Biochemist: The target is copper resistance protein C from Acinetobacter: MKQSILGALFLSLVFMTSHSFAHTTLLSATPAMNSVITQSPEKITLNFGDEVMLMNIKLLNAQGKNIPLNYQVNHDHKKSFDIAIPQLKAGQYTIFWMIMGADGHHMKGEYRFTLQAK

The starting antibody Fv, with heavy (HC) and light (LC) chains each numbered sequentially, is: VH: EVQLVQSGAEVKKPGASVKVSCKASGYTFLSGEIHWVRQAPGQGLEWIGGILLVFGLIFYRRKFQGRVTMTADTSTSTVYMELSSLRSEDTAVYYCARERYHDTYFTYWGQGTLVTVSS VL: DVQVTQSPSSLSASVGDRVTITCRSSESLLTSNGKNVLSWYLHKPGKAPQLLIYEASNRYSGVPDRFSGSGSGTDFTLTISSLQPEDFATYYCQQDTNFISTFGQGTKVEIK

Predicted starting complex, target first:
């Protein structure tokens, strides 16, 4: 986490809204982390802070059951990955991802989104 | 209320195998890792291996490669560690421990299982 | 595999003493997200190990503030600022990089 000197009042607001994310891991996703959506997306997009190799990805429903994804490991190091997903039913979903960074270390993370019935 | 409950103590002869269970509760089973750590009498903690449940990936310390097998039963939320070709130096207390998927440290531990290997 | 080595292997101290234990890693434990994957545990006979410090310097919930961790990369330190009677135990550092975990050999802290 990088910080510049701001007024004390503004530092607390910045921490609350923008700085919980590890800079060299997952920066953003579609569906967005912790979001509520109303249409089943055609794909998951993962955006990382650095070029990484996406080693594994899994999608679990609220009951902890695997929703199959046909992701094959790509040896290219990229910042962005699109992963096709099947039509989802309404419910909460958890994405689990595993990457290899440029230093050769593996990193892992998870996030959730909710698909709401219209 | 995460709990890890292990199977009871075992007495084995050299050359036999032992299978220790670790039943997990209080969290989504697939979203964590289960690791096995032992301590022989007078010795330090020794990591044996771990299973990254969501991907079905298993990692063993090289010293145990070929003698240890870890499996999981998702229907009972139980992980098993089987150690074969037992020797007297395998006498130890065996712990399972949980690492949350996003974490890199062991916050919850089972109560330990004493395995005694004696002739 | 990444090895971690503790020093000293044992020590004797009195209640109230400052105790320092070091852990040296054969490879850097600093990951690209700026975190050191190094933890400290306390272990007493007949009990499961207890987490004290994670990510080199963070006290786990409920751990007294006399325990502190410091260091980065390959060199790490656990400090007990004022040793208490309940602190007699064996202390372990642990690295957890690339899904392979390694414990240090342990440091036994005994009362004088």
């Amino acid at each position: 986490m990088k910080q510049s000197i701001l007024g004390a009042l503004f530092l607390s607001l910045v921490f609350m809204t923008s700085h919980s994310f590890a800079h060299t891991t997952l920066l953003s996703a579609t569906p967005a982390m912790n979001s509520v959506i109303t249409q089943s997306p055609e794909k998951i997009t993962l955006n990382f802070g650095d070029e990484v190799m996406l080693m594994n990805i899994k999608l679990l429903n609220a009951q902890g059951k695997n929703i199959p994804l046909n992701y094959q490991v790509n040896h290219d190091h990229k910042k962005s990955f699109d992963i096709a997903i099947p039509q989802l039913k309404a419910g909460q979903y958890t994405i689990f991802w595993m990457i290899m960074g440029a230093d050769g270390h593996h990193m892992k993370g998870e996030y959730r989104f909710t698909l709401q019935a219209k | 209320e995460v709990q890890l409950v292990q199977s009871g103590a075992e007495v084995k002869k050299p050359g036999a195998s032992v299978k220790v269970s670790c039943k997990a509760s209080g969290y989504t089973f697939l979203s964590g890792e289960i690791h096995w750590v032992r301590q022989a009498p007078g010795q330090g903690l020794e990591w044996i291996g771990g299973i990254l449940l969501v991907f079905g990936l298993i990692f063993y310390r090289r010293k145990f490669q070929g003698r240890v097998t870890m499996t999981a039963d998702t229907s009972t939320s139980t992980v098993y560690m089987e150690l074969s070709s037992l020797r007297s130096e395998d006498t130890a207390v065996y712990y399972c421990a949980r690492e949350r998927y996003h974490d890199t440290y062991f916050t919850y531990w089972g109560q330990g299982t004493l395995v005694t290997v004696s002739s | 595999d990444v090895q971690v080595t503790q020093s000293p292997s044992s020590l004797s101290a009195s209640v109230g003493d400052r105790v320092t234990i070091t852990c040296r890693s054969s490879e850097s434990l600093l990951t690209s997200n700026g975190k050191n994957v190094l933890s400290w545990y306390l272990h007493k006979p007949g009990k499961a190990p207890q987490l004290l410090i994670y990510e080199a310097s963070n006290r786990y919930s409920g751990v007294p503030d006399r325990f502190s961790g410091s260091g980065s990369g390959t060199d790490f330190t656990l400090t007990i600022s004022s040793l208490q009677p309940e602190d007699f135990a064996t202390y372990y550092c642990q690295q957890d990089t690339n899904f392979i975990s390694t414990f240090g050999q342990g440091t036994k802290v005994e009362i004088k």

All structures and binding effects here are computed predictions, not measurements.

HC L57, in CDR-H2, rests against target M98. Any binding penalty from HC L57I?

Structural biologist: None predicted, and no bonus either. Isoleucine also rests on target M98, so the two similar hydrocarbon side chains seem interchangeable here. The starting design remains the current lead.

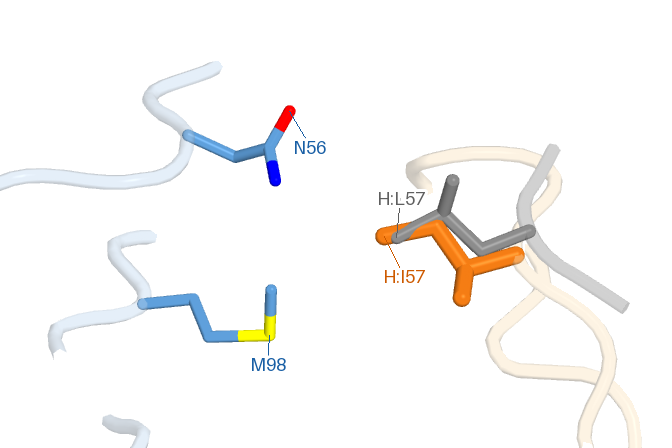
HC L57I is shown with the old side chain gray, the new one orange, and target N56 and M98 blue. Each close-up shows one of several predicted models, with close polar atoms joined by dashes; some don't hold up in repeat predictions, and the text doesn't count them.

Biochemist: HC L57H/R100D changes that same leucine and a CDR-H3 arginine with no lasting target contact. How does the pair alter the interaction?

Structural biologist: It leaves the predicted interaction essentially unaltered and is not kept. HC H57 only grazes target N56 and M98, and HC D100 finds no stable partner. The leucine's packing probably contributes little.

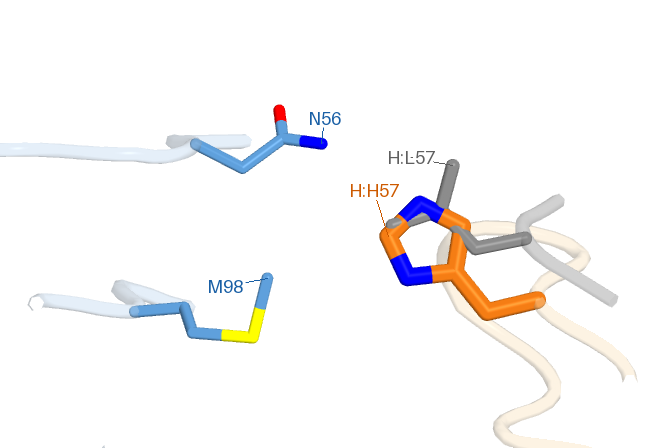
HC L57H is shown beside target N56 and M98.

Biochemist: HC T28, in CDR-H1, brushes target G64, while LC T97, in CDR-L3, makes no consistent contact. Is HC T28I/LC T97L bad news for binding?

Structural biologist: No, the prediction is good news, and this design becomes the current lead. HC I28 settles against target G64, and LC L97 just reaches target H105. Larger nonpolar side chains may fill out the edges of the interface, though neither substitution can be credited alone.

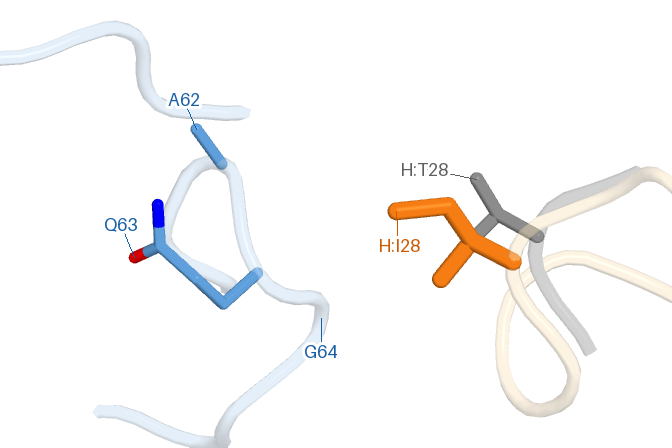
HC T28I is shown with target A62, Q63 and G64.

Biochemist: HC V54, in CDR-H2, lies against target K58, L60 and F96, and LC S32, in CDR-L1, hydrogen-bonds to target T24. True or false: HC V54E/LC S32H strengthens binding.

Structural biologist: False; predicted binding gets far weaker, so the current lead stays. The binder cannot be placed reliably, leaving its new contacts unknown. Burying a carboxylate against leucine and phenylalanine could be costly even with a lysine nearby, but the histidine may share the blame.

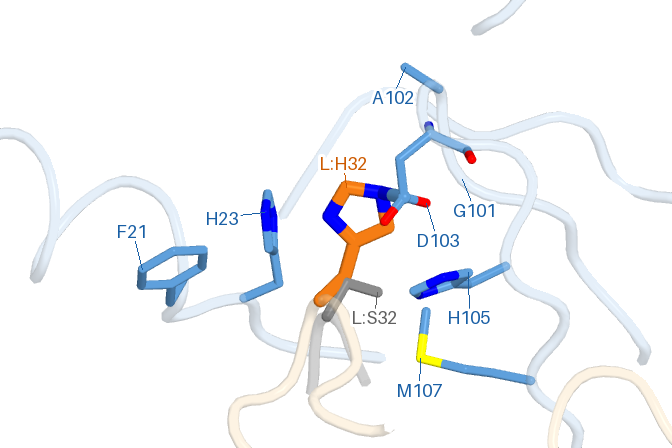
LC S32H is shown with target residues including H23, D103, H105 and M107.

Biochemist: HC Y101, in CDR-H3, presses against target F96, K108 and G109. It hydrogen-bonds to the backbone of target W97, and its own backbone bonds to target K108. Good or bad for binding: HC Y101V?

Structural biologist: Good, by prediction, and it joins the current lead. Valine gives up the bond to target W97 but keeps the other contacts. Elsewhere, HC L52 gains packing with target K108 and LC S32 a backbone-to-backbone bond with target T24, while HC F55 loses target I57. I infer that a compact side chain lets the surrounding loops seat better, outweighing the lost hydrogen bond.

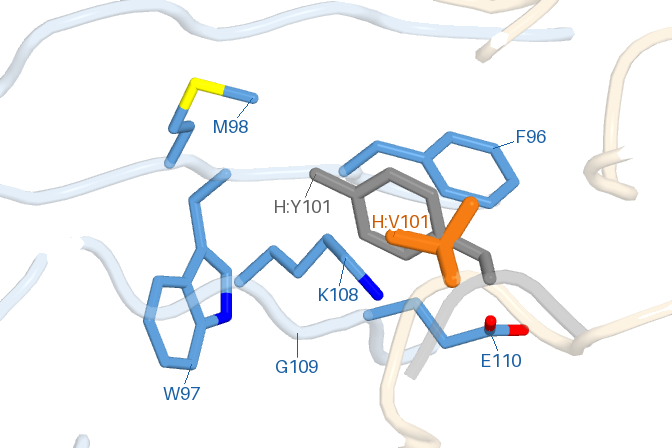
HC Y101V is shown with target residues including F96, W97, K108 and G109.

Biochemist: LC S32 now holds target T24 through that backbone bond and a further hydrogen bond. True or false: LC S32G would boost affinity.

Structural biologist: False; computed affinity stays level, and serine is retained. Glycine only skims target A22, H23, T24 and M107. The lost bonds may be worth little because water can satisfy the same groups.

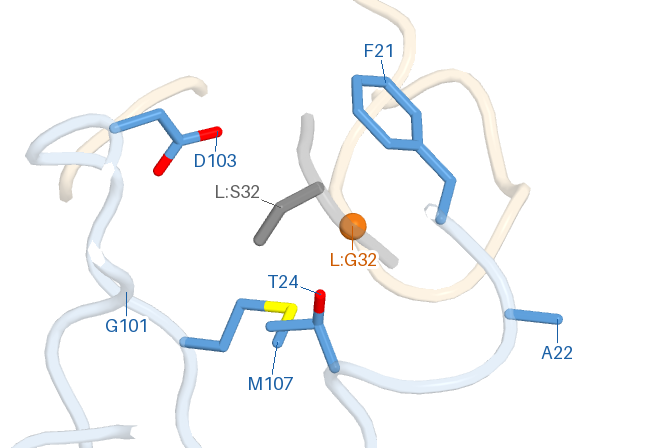
LC S32G is shown with target residues including A22, T24 and M107.

Biochemist: In the current lead, HC I28 lightly contacts target L60, A62 and G64, and LC L30, in CDR-L1, grazes target H105. Any binding penalty from HC I28V/LC L30D?

Structural biologist: None expected, and no bonus either, so neither is adopted. HC V28 still brushes target A62 and G64, LC D30 has no lasting partner, and LC L97 loses its packing with target H105. These peripheral contacts appear forgiving.

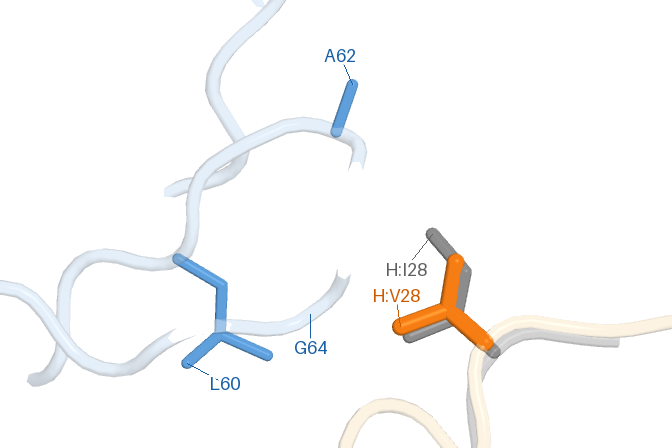
HC I28V is shown near target L60, A62 and G64.

Biochemist: HC H102, in CDR-H3, lies against target G109 and E110 and hydrogen-bonds to the latter. State how the HC H102G substitution alters the interaction.

Structural biologist: It leaves the modelled binding about where it was, and the current lead stands. Glycine makes only faint contact with target K108 and G109, and HC V101 loses its backbone bond to target K108. However, HC R100 gains a salt bridge with target E110, which may offset those losses.

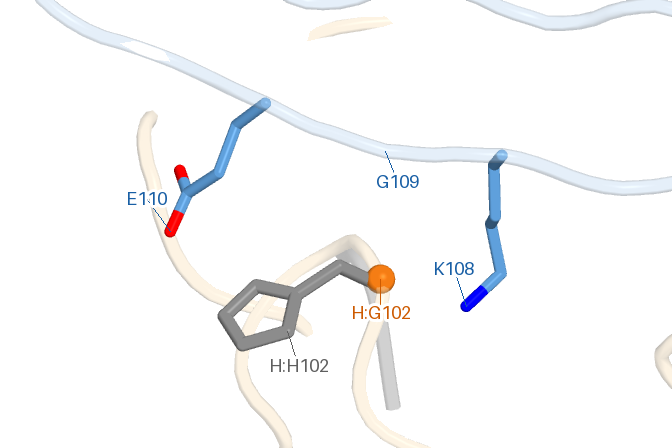
HC H102G is shown with target K108, G109 and E110.

Biochemist: In CDR-L1, LC T31 skims target D103 and H105, next to LC S32 with its bonds to target T24. Is LC T31S/S32Y bad news for binding?

Structural biologist: No, it is predicted to be neither good nor bad, and is not carried forward. LC S31 brushes target M107. LC Y32 lies against target G101 and D103 and hydrogen-bonds to the aspartate, apparently trading the serine's contacts for others of similar value.

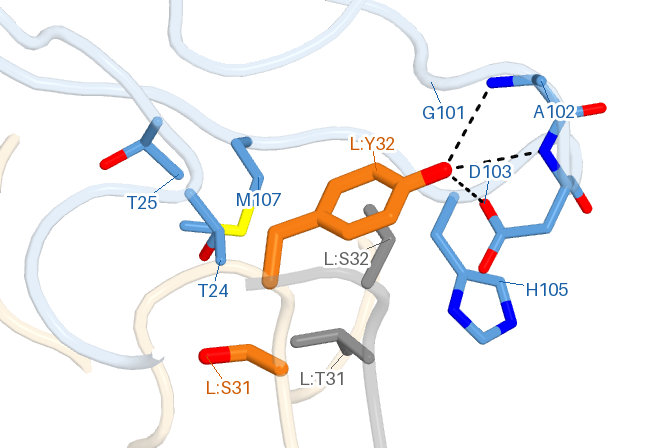
LC T31S/S32Y is shown with target residues including T24, G101, D103 and M107.

Biochemist: LC L30 still has its glancing contact with target H105. True or false: LC L30Q strengthens binding.

Structural biologist: False; predicted binding is essentially unchanged, so leucine stays. Glutamine makes no persistent contact, while the backbone of LC S32 gains a hydrogen bond to target H23. As with aspartate, this side chain seems too marginal to matter.

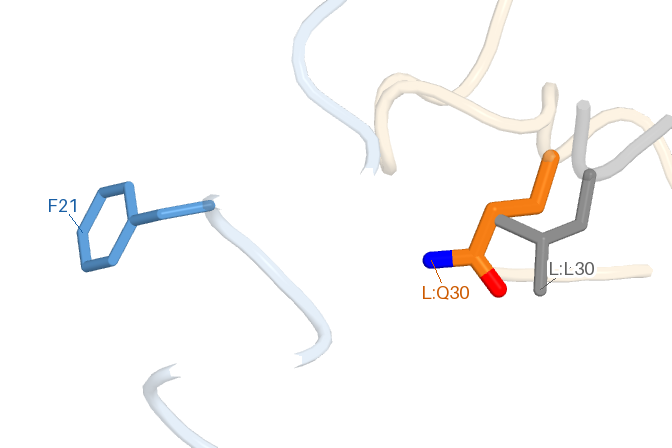
LC L30Q is shown with target F21.

Biochemist: In CDR-H3, HC E99 forms a salt bridge with target K108, and HC H102 rests on target G109 and E110, bonding to the glutamate. Good or bad for binding: HC E99M/H102A?

Structural biologist: Good, as computed, and both enter the current lead. HC M99 only grazes target K108. HC A102 keeps the histidine's packing and bonds to target E110 through its own backbone, and LC F99 gains contact with target M107. Salt bridges carry a cost in shedding water, and HC E33 already pairs with target K108, so the second acid may be dispensable. Alanine may also let the loop lie closer. The two effects cannot be separated here.

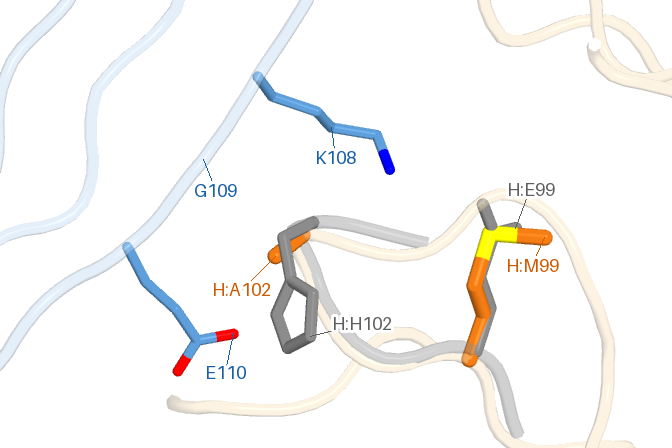
HC E99M/H102A is shown with target K108, G109 and E110.

Biochemist: HC V101 sits against target F96 and K108, with a backbone bond to the lysine, while LC G34, in CDR-L1, has no regular contact. True or false: HC V101I/LC G34A would boost affinity.

Structural biologist: False; expected affinity stays level, and the current lead is unchanged. Isoleucine reproduces the valine's contacts, and LC A34 does not engage the target. Either beta-branched hydrocarbon side chain seems to suit HC position 101.

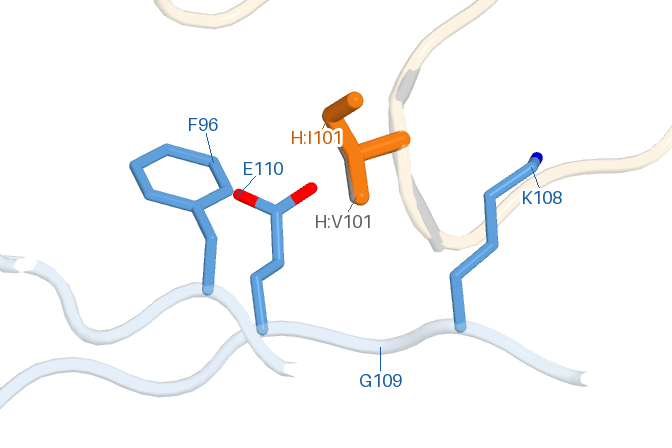
HC V101I is shown with target F96, K108, G109 and E110.

Biochemist: LC T31 brushes target H105, and LC F99, in CDR-L3, nestles against target M98, H106, M107 and K108. Any binding penalty from LC T31G/F99L?

Structural biologist: None predicted, and no bonus either, so the pair is left out. LC G31 loses touch with the target. LC L99 keeps the ring's partners except target M107, and LC N98 gains a hydrogen bond to target H106. Hydrophobic bulk at LC position 99 probably matters more than aromaticity.

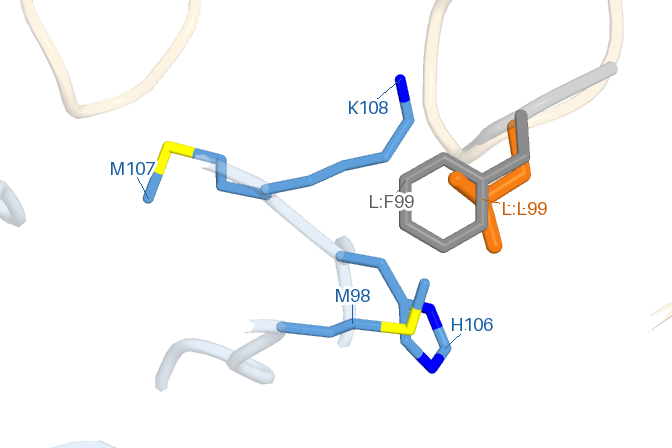
LC F99L is shown with target M98, H106, M107 and K108.

Biochemist: HC F55, in CDR-H2, lies across target N56, K58, F96, W97 and M98, and the backbone of HC D103, in CDR-H3, bonds to target K108. How does HC F55R/D103S alter the interaction?

Structural biologist: The predicted interaction is greatly diminished, and the design is set aside. No dependable bound arrangement emerges, so there are no new contacts to interpret. I suspect the arginine, which puts a flexible, charged group where a ring covered a largely nonpolar patch, whereas serine could in principle keep a backbone bond. Neither is tested alone, however.

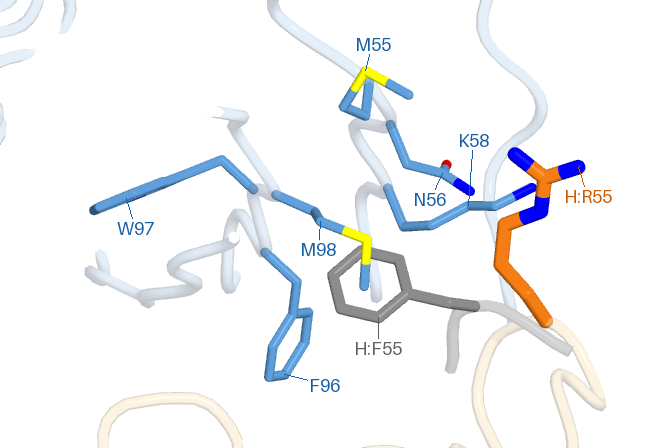
HC F55R is laid onto the earlier design's pose, with target residues including N56, K58, F96, W97 and M98.

Biochemist: HC V101 has its packing with target F96 and K108 and its backbone bond to the lysine, and LC S32 touches and hydrogen-bonds to target T24. Is HC V101Y/LC S32M bad news for binding?

Structural biologist: Yes, the prediction is bad news, and the current lead stays. Tyrosine regains target G109 and the bond to the backbone of target W97. LC M32 keeps the backbone bond to target T24 and spreads over target T24, G101, D103 and M107. HC V54 gains a backbone bond to target K58, and HC F55 exchanges target W97 for I57, but HC L30 loses target L60 and HC L52 loses target K108. Methionine may contribute, yet the result agrees with HC Y101V alone, suggesting that tyrosine unsettles the neighbouring packing.

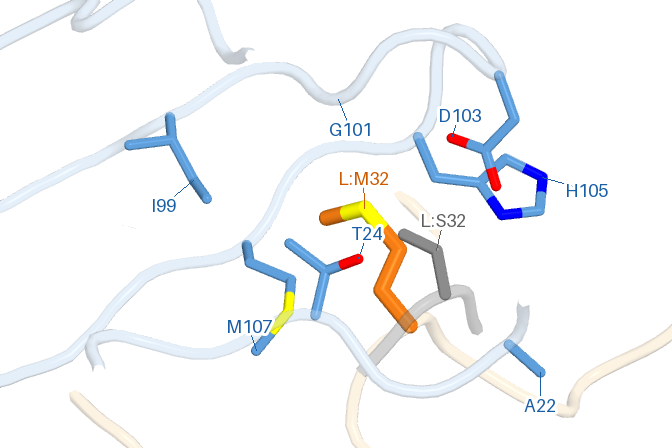
LC S32M is shown with target residues including T24, G101, D103 and M107.

Biochemist: Which design ranks best overall?

Structural biologist: The one carrying HC T28I/E99M/Y101V/H102A and LC T97L. It is predicted to bind far better than the starting design, with a confidently modelled interface. Its sequence is: VH: EVQLVQSGAEVKKPGASVKVSCKASGYIFLSGEIHWVRQAPGQGLEWIGGILLVFGLIFYRRKFQGRVTMTADTSTSTVYMELSSLRSEDTAVYYCARMRVADTYFTYWGQGTLVTVSS VL: DVQVTQSPSSLSASVGDRVTITCRSSESLLTSNGKNVLSWYLHKPGKAPQLLIYEASNRYSGVPDRFSGSGSGTDFTLTISSLQPEDFATYYCQQDLNFISTFGQGTKVEIK

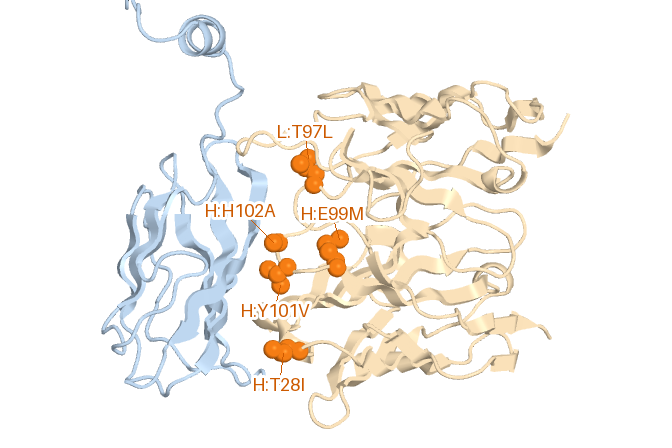
The whole final complex is shown with the target pale blue, the binder pale orange, and side chains that differ from the start as orange spheres.

Biochemist: What does this target want from a binder?

Structural biologist: The predictions favor nonpolar cover over the target's strands around L60, F96 and M98, supplied by HC L30, V54 and F55, with phenylalanine or leucine at LC position 99. At HC position 101 they favor compact valine or isoleucine, and valine over tyrosine is the only gain traced to a single substitution.

Target K108 is the other focus, held by a salt bridge from HC E33, packing from HC L52 and LC F99, and backbone bonds from HC V101 and D103. Nearby, HC M99 and a small HC A102 are favored as a pair, as are hydrophobic HC I28 and LC L97 at the edges. HC position 57 and CDR-L1 accept several substitutions without predicted gain.

The predictions argue against tyrosine at HC position 101, despite its extra hydrogen bond. They also caution against charge at HC positions 54 and 55, although each of those large losses involves a second substitution.